Engineer: The target is a DUF7079 domain-containing protein from Pseudomonadota, possibly just one domain of it: MRSVDTNRLKIWQALSSLFLDTEIDPLTYDAIARAIRESGYSQEEVQRILWNEVFPVLQANLKCVAGEWAGWSDAWLVENLRVVDEPQSRHPRGLVAREIGKCWQNIIRALGKTDTVAGQ

The starting nanobody, numbered sequentially along its chain, is: QVQLQESGGGLVQAGGSLRLSCAASGSTVSKGITTWYRQAPGKQREWVATMLTNGDPVYASSVEGRFTLSRDNAKNTVYLQMNSLKPEDTAVYYCNLDRGRKEYWGQGTQVTVSS

Predicted structure:
Amino acid sequence: MRSVDTNRLKIWQALSSLFLDTEIDPLTYDAIARAIRESGYSQEEVQRILWNEVFPVLQANLKCVAGEWAGWSDAWLVENLRVVDEPQSRHPRGLVAREIGKCWQNIIRALGKTDTVAGQ
Amino acid sequence: QVQLQESGGGLVQAGGSLRLSCAASGSTVSKGITTWYRQAPGKQREWVATMLTNGDPVYASSVEGRFTLSRDNAKNTVYLQMNSLKPEDTAVYYCNLDRGRKEYWGQGTQVTVSS
């Protein structure tokens, strides 16, 4: 019997926005950062989810001529993604991996923004 | 015209059981993915369980072992058997059918679990 943590499904949804065949709105990084804060997962756990669970499946959308640009349903993500709870020692290589790595850095910066309050 | 009709909701005491039905017309449930969601007042809609096209179920961890999906293709209906109900299961339950580029929603059925 297969189950998925609801907060992990929310993280899958948030991270999936990085793989849409459209330009990423700068506010998208803020929305992903908020989803991470609300999920109870650490930054390190979400990074593993990105590279182990989301990237292997969704990278193909950024390689297609006419990829998805409106988003994936919960049902689609549940059908196509799998939980992978093991560390991955190798980083993916290639143009898509490099672009996703840049997006991840923007998410990290967005996570830091809410720690900078008046006086900074 | 695709229509989804949820039924089977009601008032039940904690520990009780209910079976929800999602009957479809105008589209075949076995050719799409059926998902149950729930929404309590003042809360975000929450994913509960998904029946994949091949008939395999996937559950939210919070309902695993208590809720069971099944499908009757002849009746074009997906069921959610809810056992060991808790007050926190109180919500409006919605059925969603995903046929690729188009999602269809039912109007919901109220489940109330009293202590």
């Amino acid at each position: 019997m297969r189950s998925v943590d609801t907060n992990r499904l929310k993280i899958w949804q948030a991270l999936s926005s990085l793989f849409l065949d459209t330009e990423i709105d700068p506010l998208t990084y803020d929305a992903i950062a908020r989803a991470i804060r609300e999920s109870g997962y650490s930054q390190e756990e979400v990074q593993r989810i990105l590279w182990n669970e989301v990237f292997p499946v969704l990278q193909a959308n950024l390689k297609c001529v006419a990829g998805e640009w409106a988003g994936w349903s919960d049902a689609w993500l549940v059908e196509n993604l799998r939980v992978v709870d093991e560390p991955q020692s190798r980083h993916p290589r290639g143009l898509v991996a490099r672009e996703i790595g840049k997006c991840w850095q923007n998410i990290i910066r967005a996570l830091g923004k809410t720690d900078t309050v008046a006086g900074q | 015209q695709v229509q989804l009709q949820e039924s089977g909701g009601g008032l039940v005491q904690a520990g009780g059981s209910l079976r929800l039905s999602c009957a479809a017309s105008g589209s075949t449930v076995s050719k799409g993915i059926t998902t149950w969601y729930r929404q309590a007042p003042g809360k975000q809609r929450e994913w509960v369980a998904t029946m994949l096209t091949n008939g395999d179920p996937v559950y939210a961890s919070s309902v695993e072992g208590r809720f069971t999906l099944s499908r009757d293709n002849a009746k074009n209906t997906v069921y959610l058997q809810m056992n060991s109900l808790k007050p926190e299961d109180t919500a409006v339950y919605y059925c969603n059918l995903d046929r690729g580029r188009k999602e269809y929603w039912g109007q919901g059925t109220q489940v109330t679990v009293s202590s």

Analyst: Every structure and effect on binding here is a computational prediction, not a measurement.

Engineer: The binder's Val58, in CDR2, rests against the target's Arg2 and Val78. Would V58D hurt binding?

Analyst: Yes, it's predicted to hurt badly, and the starting design remains the current lead. The variant has no reliable docked position. Aspartate might seem a good partner for the target's Arg2, but it probably pays heavily for shedding water beside the nonpolar Val78.

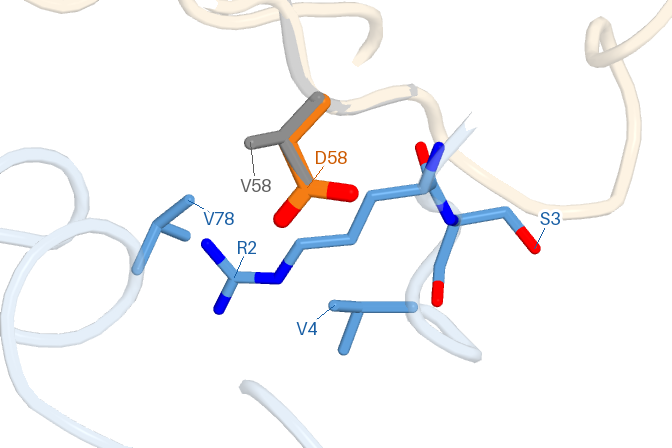
V58D is laid onto the earlier pose near the target's Arg2, Ser3, Val4 and Val78, with the old side chain gray, the new one orange and target residues blue. Only one of the repeated predictions is pictured each time, with dashes for its possible hydrogen bonds; some don't hold up in repeat predictions, and the text doesn't count them.

Engineer: Thr53, also in the binder's CDR2, only grazes the target's Glu79. Does the T53F variant bind more tightly than the current lead?

Analyst: No, far less tightly in the prediction, with no dependable placement on the target. Losing such a light contact hardly explains that. A large aromatic ring in place of a small polar group may disturb the loop's shape.

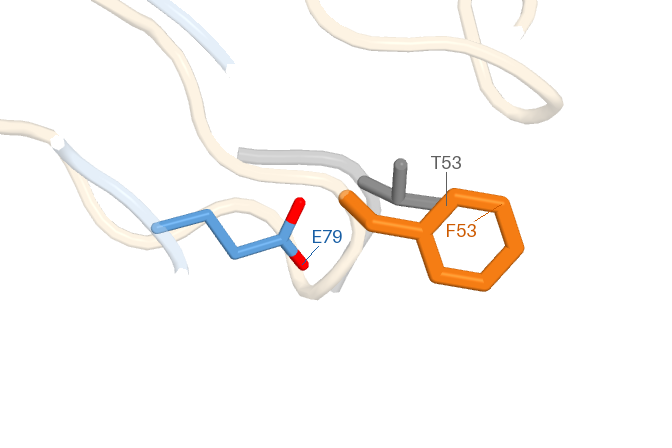
T53F is shown with the target's Glu79.

Engineer: The binder's Pro57, further along CDR2, brushes the target's Arg2. Is the P57Y version a better binder?

Analyst: No, it's predicted to be poorer. Tyrosine reaches the target's Met1 as well as Arg2, but touches both only faintly. Proline restricts the backbone, and that stiffness may be worth more than an extra glancing contact.

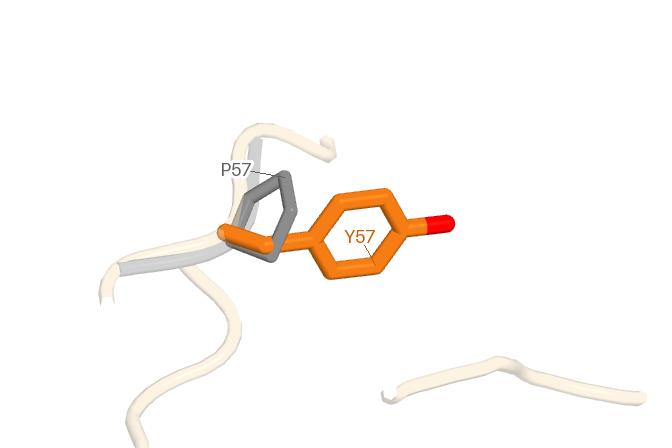
P57Y is shown with no target residue close enough to draw.

Engineer: Tyr59 in the binder's CDR2 lies against the target's Met1 and makes backbone-to-backbone hydrogen bonds with Arg2 and Val4. Would Y59M weaken binding?

Analyst: No, likely no real effect in the model, so the lead is unchanged. Methionine keeps all those contacts, though the binder's Glu64 stops resting on the target's Met1. Backbone bonds need no particular side chain, which probably explains the tolerance.

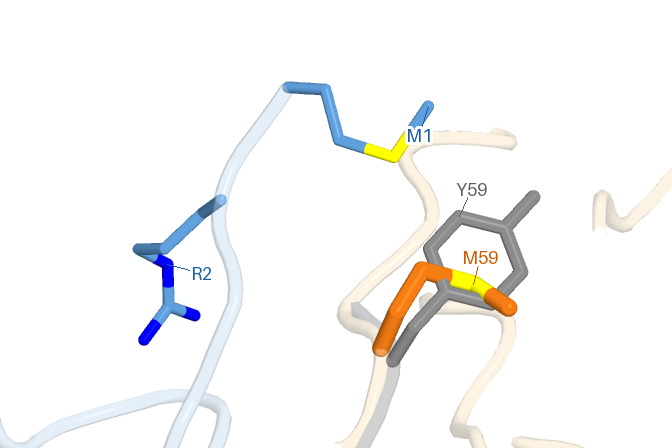
Y59M is shown with the target's Met1 and Arg2.

Engineer: Back at the binder's Val58, which sits against the target's Arg2 and Val78, does V58Y give a tighter grip?

Analyst: No, a much weaker one is expected, and the complex no longer has a well-defined arrangement. Tyrosine is much bulkier than valine and ends in a polar hydroxyl. Together with the aspartate result, this suggests the site prefers something compact and nonpolar.

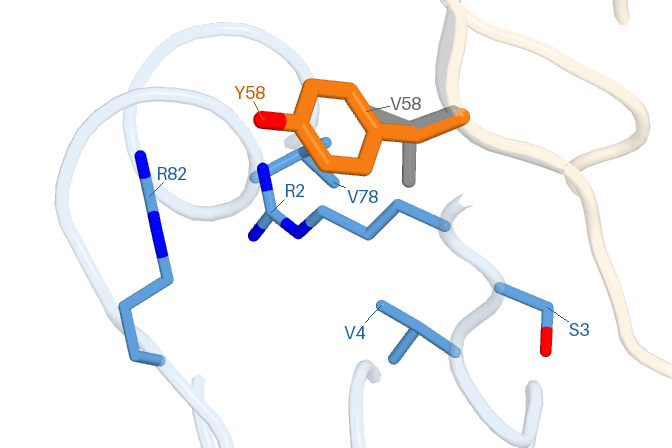
V58Y is laid onto the earlier pose near the target's Arg2, Ser3, Val4, Val78 and Arg82.

Engineer: Thr35, in the binder's CDR1, makes marginal contact with the target's Ala75. Does T35I make a better binder?

Analyst: No, a far poorer one by prediction, without a trustworthy binding position. Isoleucine branches near the backbone as threonine does, but is larger and lacks the hydroxyl. Either crowding or the loss of that polar group could be responsible.

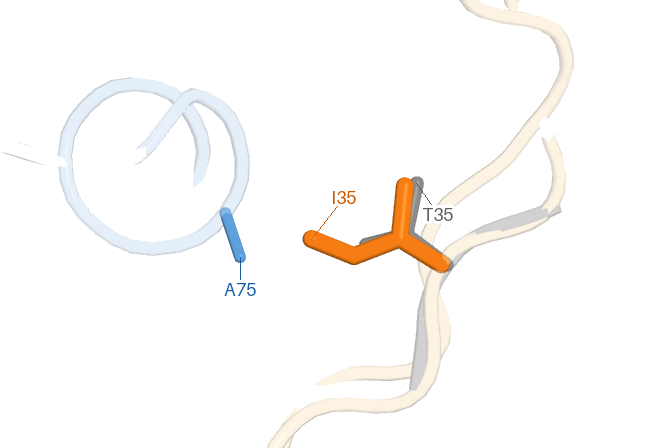
T35I is laid onto the earlier pose beside the target's Ala75.

Engineer: The binder's Asn54, in CDR2, has no lasting contact with the target. Would N54S do any harm?

Analyst: Yes, the predicted harm is large, and the variant finds no convincing fit. The contacts don't explain it. Asparagine often stabilizes tight turns, so it may be shaping the loop for neighbors that do touch the target.

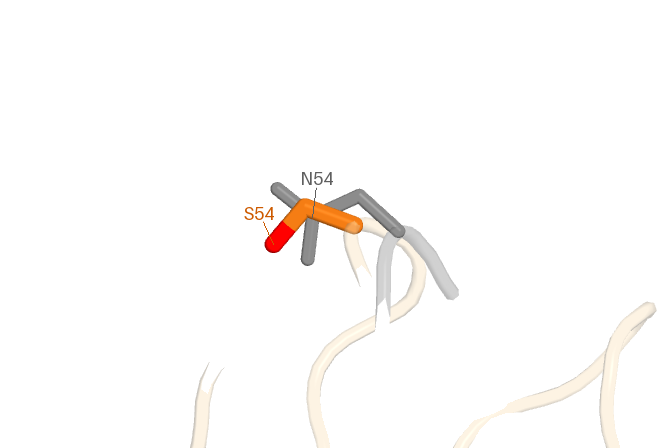
N54S is shown with no target residue near enough to draw.

Engineer: Arg101, in the binder's CDR3, has no steady partner on the target either. Does the R101F variant hold on more tightly?

Analyst: No, it's modelled as holding far less tightly, and where it docks becomes uncertain. No lost contact accounts for this. The target's acidic Glu68 is nearby, however, so the positive charge may offer an attraction that phenylalanine cannot.

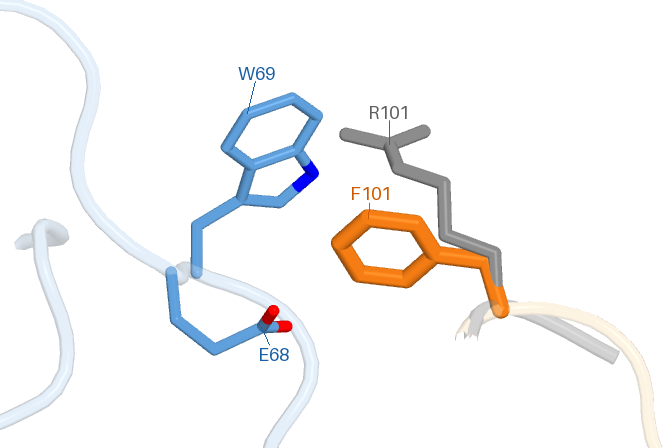
R101F is laid onto the earlier pose near the target's Glu68 and Trp69.

Engineer: Leu52 in the binder's CDR2 leans on the target's Glu79. Is L52Y an improvement on the current lead?

Analyst: No, it's computed to be a much poorer binder, with no reliable bound structure. This position faces the target's helix, and a long, rigid tyrosine probably needs more room than leucine leaves.

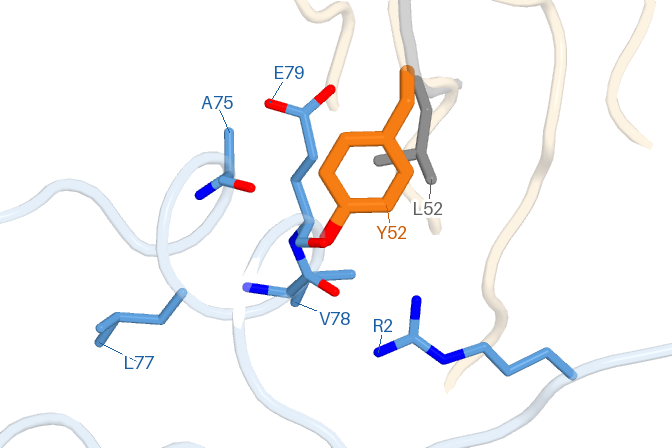
L52Y is laid onto the earlier pose near the target's Arg2, Ala75, Val78 and Glu79.

Engineer: Ile33, in the binder's CDR1, presses against the target's Ala75 and Glu79. Would I33T hurt how the binder sticks?

Analyst: No, it should actually help, according to the prediction, and this variant becomes the current lead. Threonine keeps the contact with the target's Ala75 and lets go of Glu79. A smaller, neutral polar side chain may fit against the alanine without pushing a greasy group toward the charged glutamate.

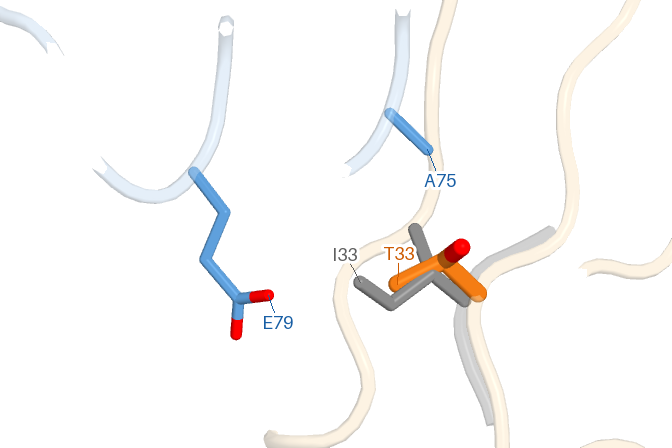
I33T is shown with the target's Ala75 and Glu79.

Engineer: The binder's Asp98, in CDR3, hydrogen-bonds to the target's Ser73. With Thr33 in place, does D98E bind more tightly?

Analyst: Yes, more tightly in the model, so the current lead now carries I33T and D98E. Glutamate keeps the bond to the target's Ser73, and the binder's Arg101 gains a salt bridge with the target's Glu68. The extra methylene may let the loop settle where both interactions are possible.

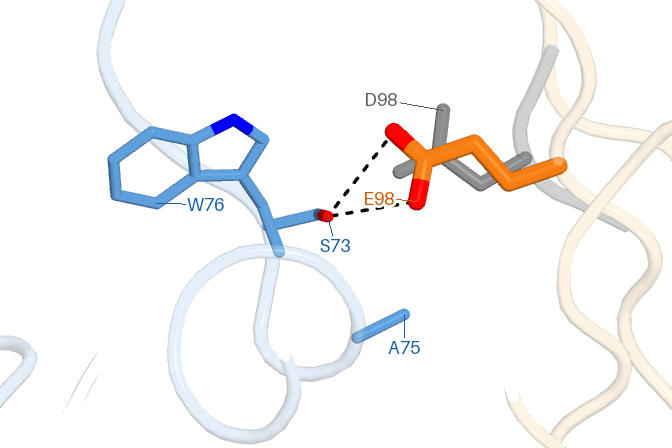
D98E is shown with the target's Ser73, Ala75 and Trp76.

Engineer: In this lead, the binder's Thr35 still just skims the target's Ala75. Is the T35L version the better binder?

Analyst: No, it's predicted to be the poorer one. Leucine sits against the target's Asp74 and Ala75, and the binder's Val58 regains a contact with the target's Val78 that the lead lacks. But the binder's Thr50 loses its hold on both Ala75 and Val78. The larger side chain seems to make its own contacts at a neighbor's expense.

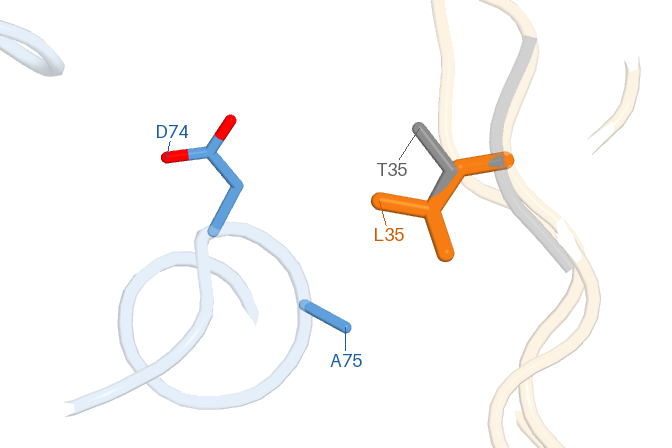
T35L is shown with the target's Asp74 and Ala75.

Engineer: Returning to the binder's Leu52, against the target's Glu79, would L52N hurt?

Analyst: No, little change is expected, and the lead keeps leucine. Asparagine stays against the target's Glu79 and adds a hydrogen bond to it, while the binder's Val58 again meets the target's Val78. The bond may only repay the cost of taking the amide out of water. Since asparagine is near leucine's size and tyrosine is much larger, size seems to matter more here than polarity.

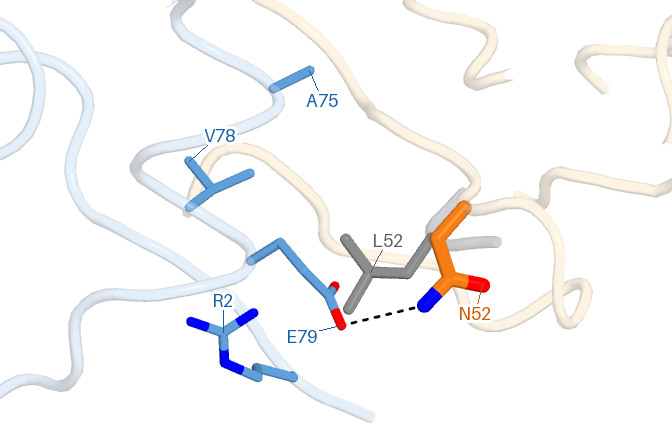
L52N is shown with the target's Arg2, Ala75, Val78 and Glu79.

Engineer: What about T35G, which removes the binder's side chain that grazes the target's Ala75? Does it bind more tightly?

Analyst: No, less tightly by prediction. Glycine makes no steady contact, the binder's Tyr37 loses its hydrogen bond to the target's Asp74, and the binder's Thr50 comes away from Ala75 and Val78. The binder's Val58 does reach Val78. With both larger and smaller replacements faring worse, Thr35 probably helps position the residues around it.

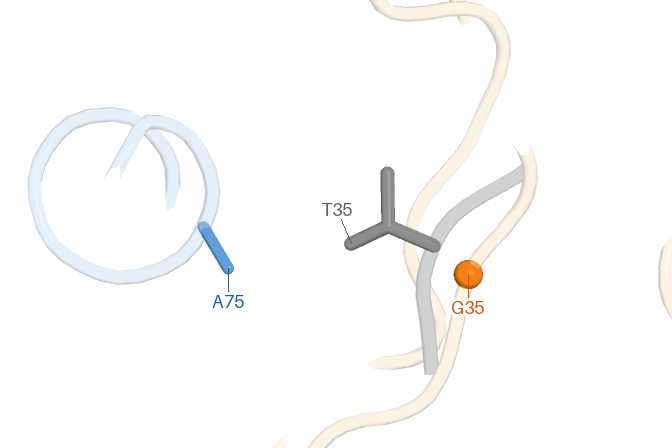
T35G is shown with the target's Ala75.

Engineer: The binder's Tyr59 still rests on the target's Met1 and pairs through its backbone with Arg2 and Val4. Does Y59M make a better binder on this background?

Analyst: No, the two are predicted to be on par, and tyrosine stays. This time methionine loses the contact with the target's Met1, but both backbone pairings survive, again suggesting they matter more than the side chain. The binder's Val58 touches the target's Val78 here too, a contact that appears with such different swaps that it says little about any of them.

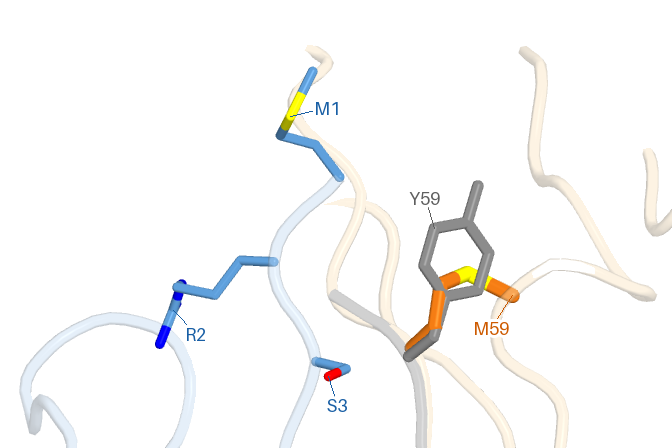
Y59M is shown with the target's Met1, Arg2 and Ser3.

Engineer: The binder's Glu98 hydrogen-bonds to the target's Ser73. Would E98K hurt binding?

Analyst: Yes, it's predicted to hurt a great deal. Lysine still touches the target's Ser73 but loses the hydrogen bond, and the familiar contact between the binder's Val58 and the target's Val78 doesn't compensate. Aspartate and glutamate both make that bond, so the site appears to want a negatively charged hydrogen-bond acceptor.

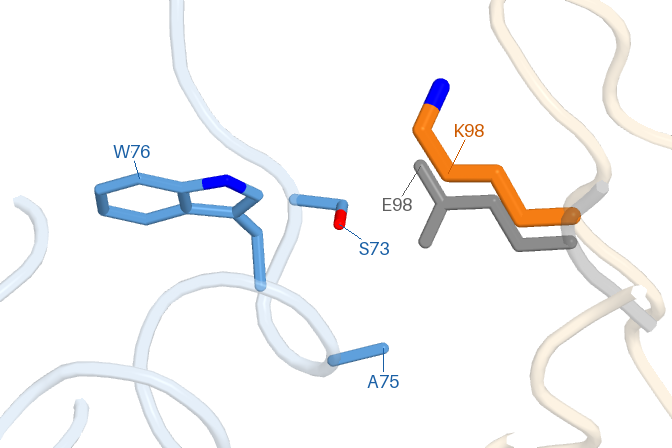
E98K is shown with the target's Ser73, Ala75 and Trp76.

Engineer: In the current lead, the binder's Val58 lies against the target's Arg2 alone. Does the V58F variant bind more tightly?

Analyst: No, the model has it binding less tightly. Phenylalanine contacts both the target's Arg2 and Val78, but the ring is probably too bulky for a comfortable fit. The drop is milder than with tyrosine, though the backgrounds differ, so the missing hydroxyl may not be the reason.

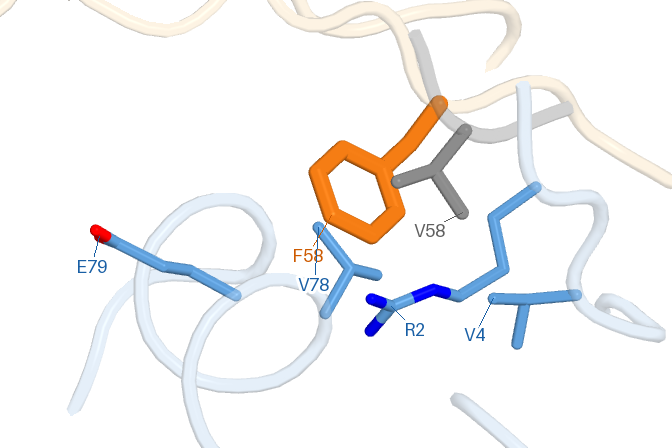
V58F is shown with the target's Arg2, Val4, Val78 and Glu79.

Engineer: Thr50, in the binder's CDR2, nestles against the target's Ala75 and Val78. Is the T50E version a better binder?

Analyst: No, it's expected to be far poorer, and it has no credible docking arrangement. Glutamate would put a longer, charged side chain on a nonpolar patch flanked by the target's Asp74 and Glu79. Charge burial and repulsion are both plausible costs.

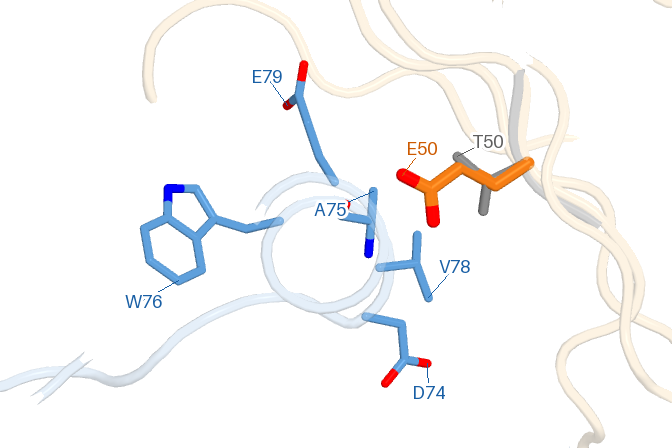
T50E is laid onto the earlier pose near the target's Asp74, Ala75, Trp76, Val78 and Glu79.

Engineer: The binder's Thr33 sits on the target's Ala75. Would T33D hurt how it sticks?

Analyst: Yes, severely in the prediction, leaving no dependable picture of the complex. Aspartate offers the target's Ala75 little nonpolar surface and brings negative charge close to Glu79. The earlier gain from threonine therefore probably reflects a small, neutral side chain rather than polarity alone.

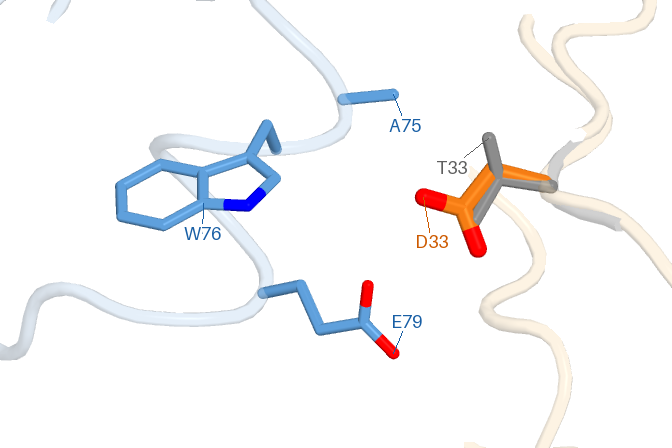
T33D is laid onto the earlier pose near the target's Ala75, Trp76 and Glu79.

Engineer: Which design comes out best overall?

Analyst: The one carrying I33T and D98E. It is predicted to bind far better than the start, with a confidently modelled interface. Its sequence is: QVQLQESGGGLVQAGGSLRLSCAASGSTVSKGTTTWYRQAPGKQREWVATMLTNGDPVYASSVEGRFTLSRDNAKNTVYLQMNSLKPEDTAVYYCNLERGRKEYWGQGTQVTVSS

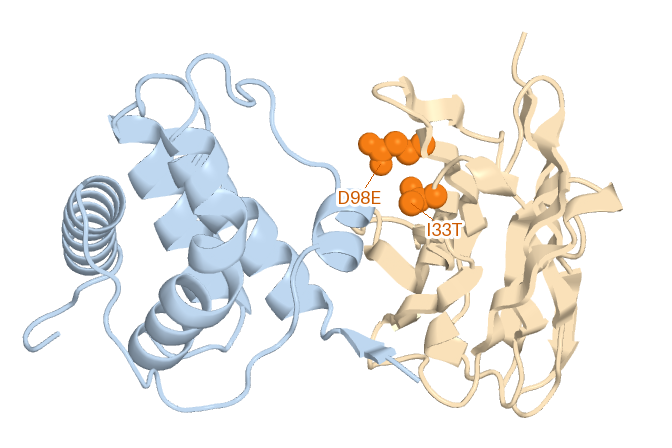
The final complex is shown with the target pale blue, the binder pale orange and the side chains that differ from the start as orange spheres.

Engineer: So what does this target want from a binder?

Analyst: The predictions favor a binder that holds both the target's N-terminal stretch and the helix running from Asp74 to Glu79. At the N-terminus, the binder's Tyr59 and Ser61 bond to the backbone of the target's Arg2, Val4 and Asp5, and the binder's Glu64 bonds to Ser3. Position 59 accepts methionine as well as tyrosine. In the framework, the binder's Trp47 covers the target's Val4, Leu9 and Val78, while Tyr37 bonds to Asp74. No swap tests those two, Ser61 or Glu64, so their importance is inferred from contacts.

Facing the helix, the predictions favor modest, uncharged side chains on the binder: threonine at 33, 35 and 50, leucine or asparagine at 52, and valine at 58. In CDR3 they favor glutamate at 98 for the target's Ser73 and arginine at 101 for its Glu68.

They argue against acids at the binder's 33, 50 and 58, aromatic rings at 52 and 58, a larger or missing side chain at 35, and lysine at 98. They also favor keeping the binder's Thr53, Asn54 and Pro57, which touch the target little or not at all but may hold CDR2 in shape.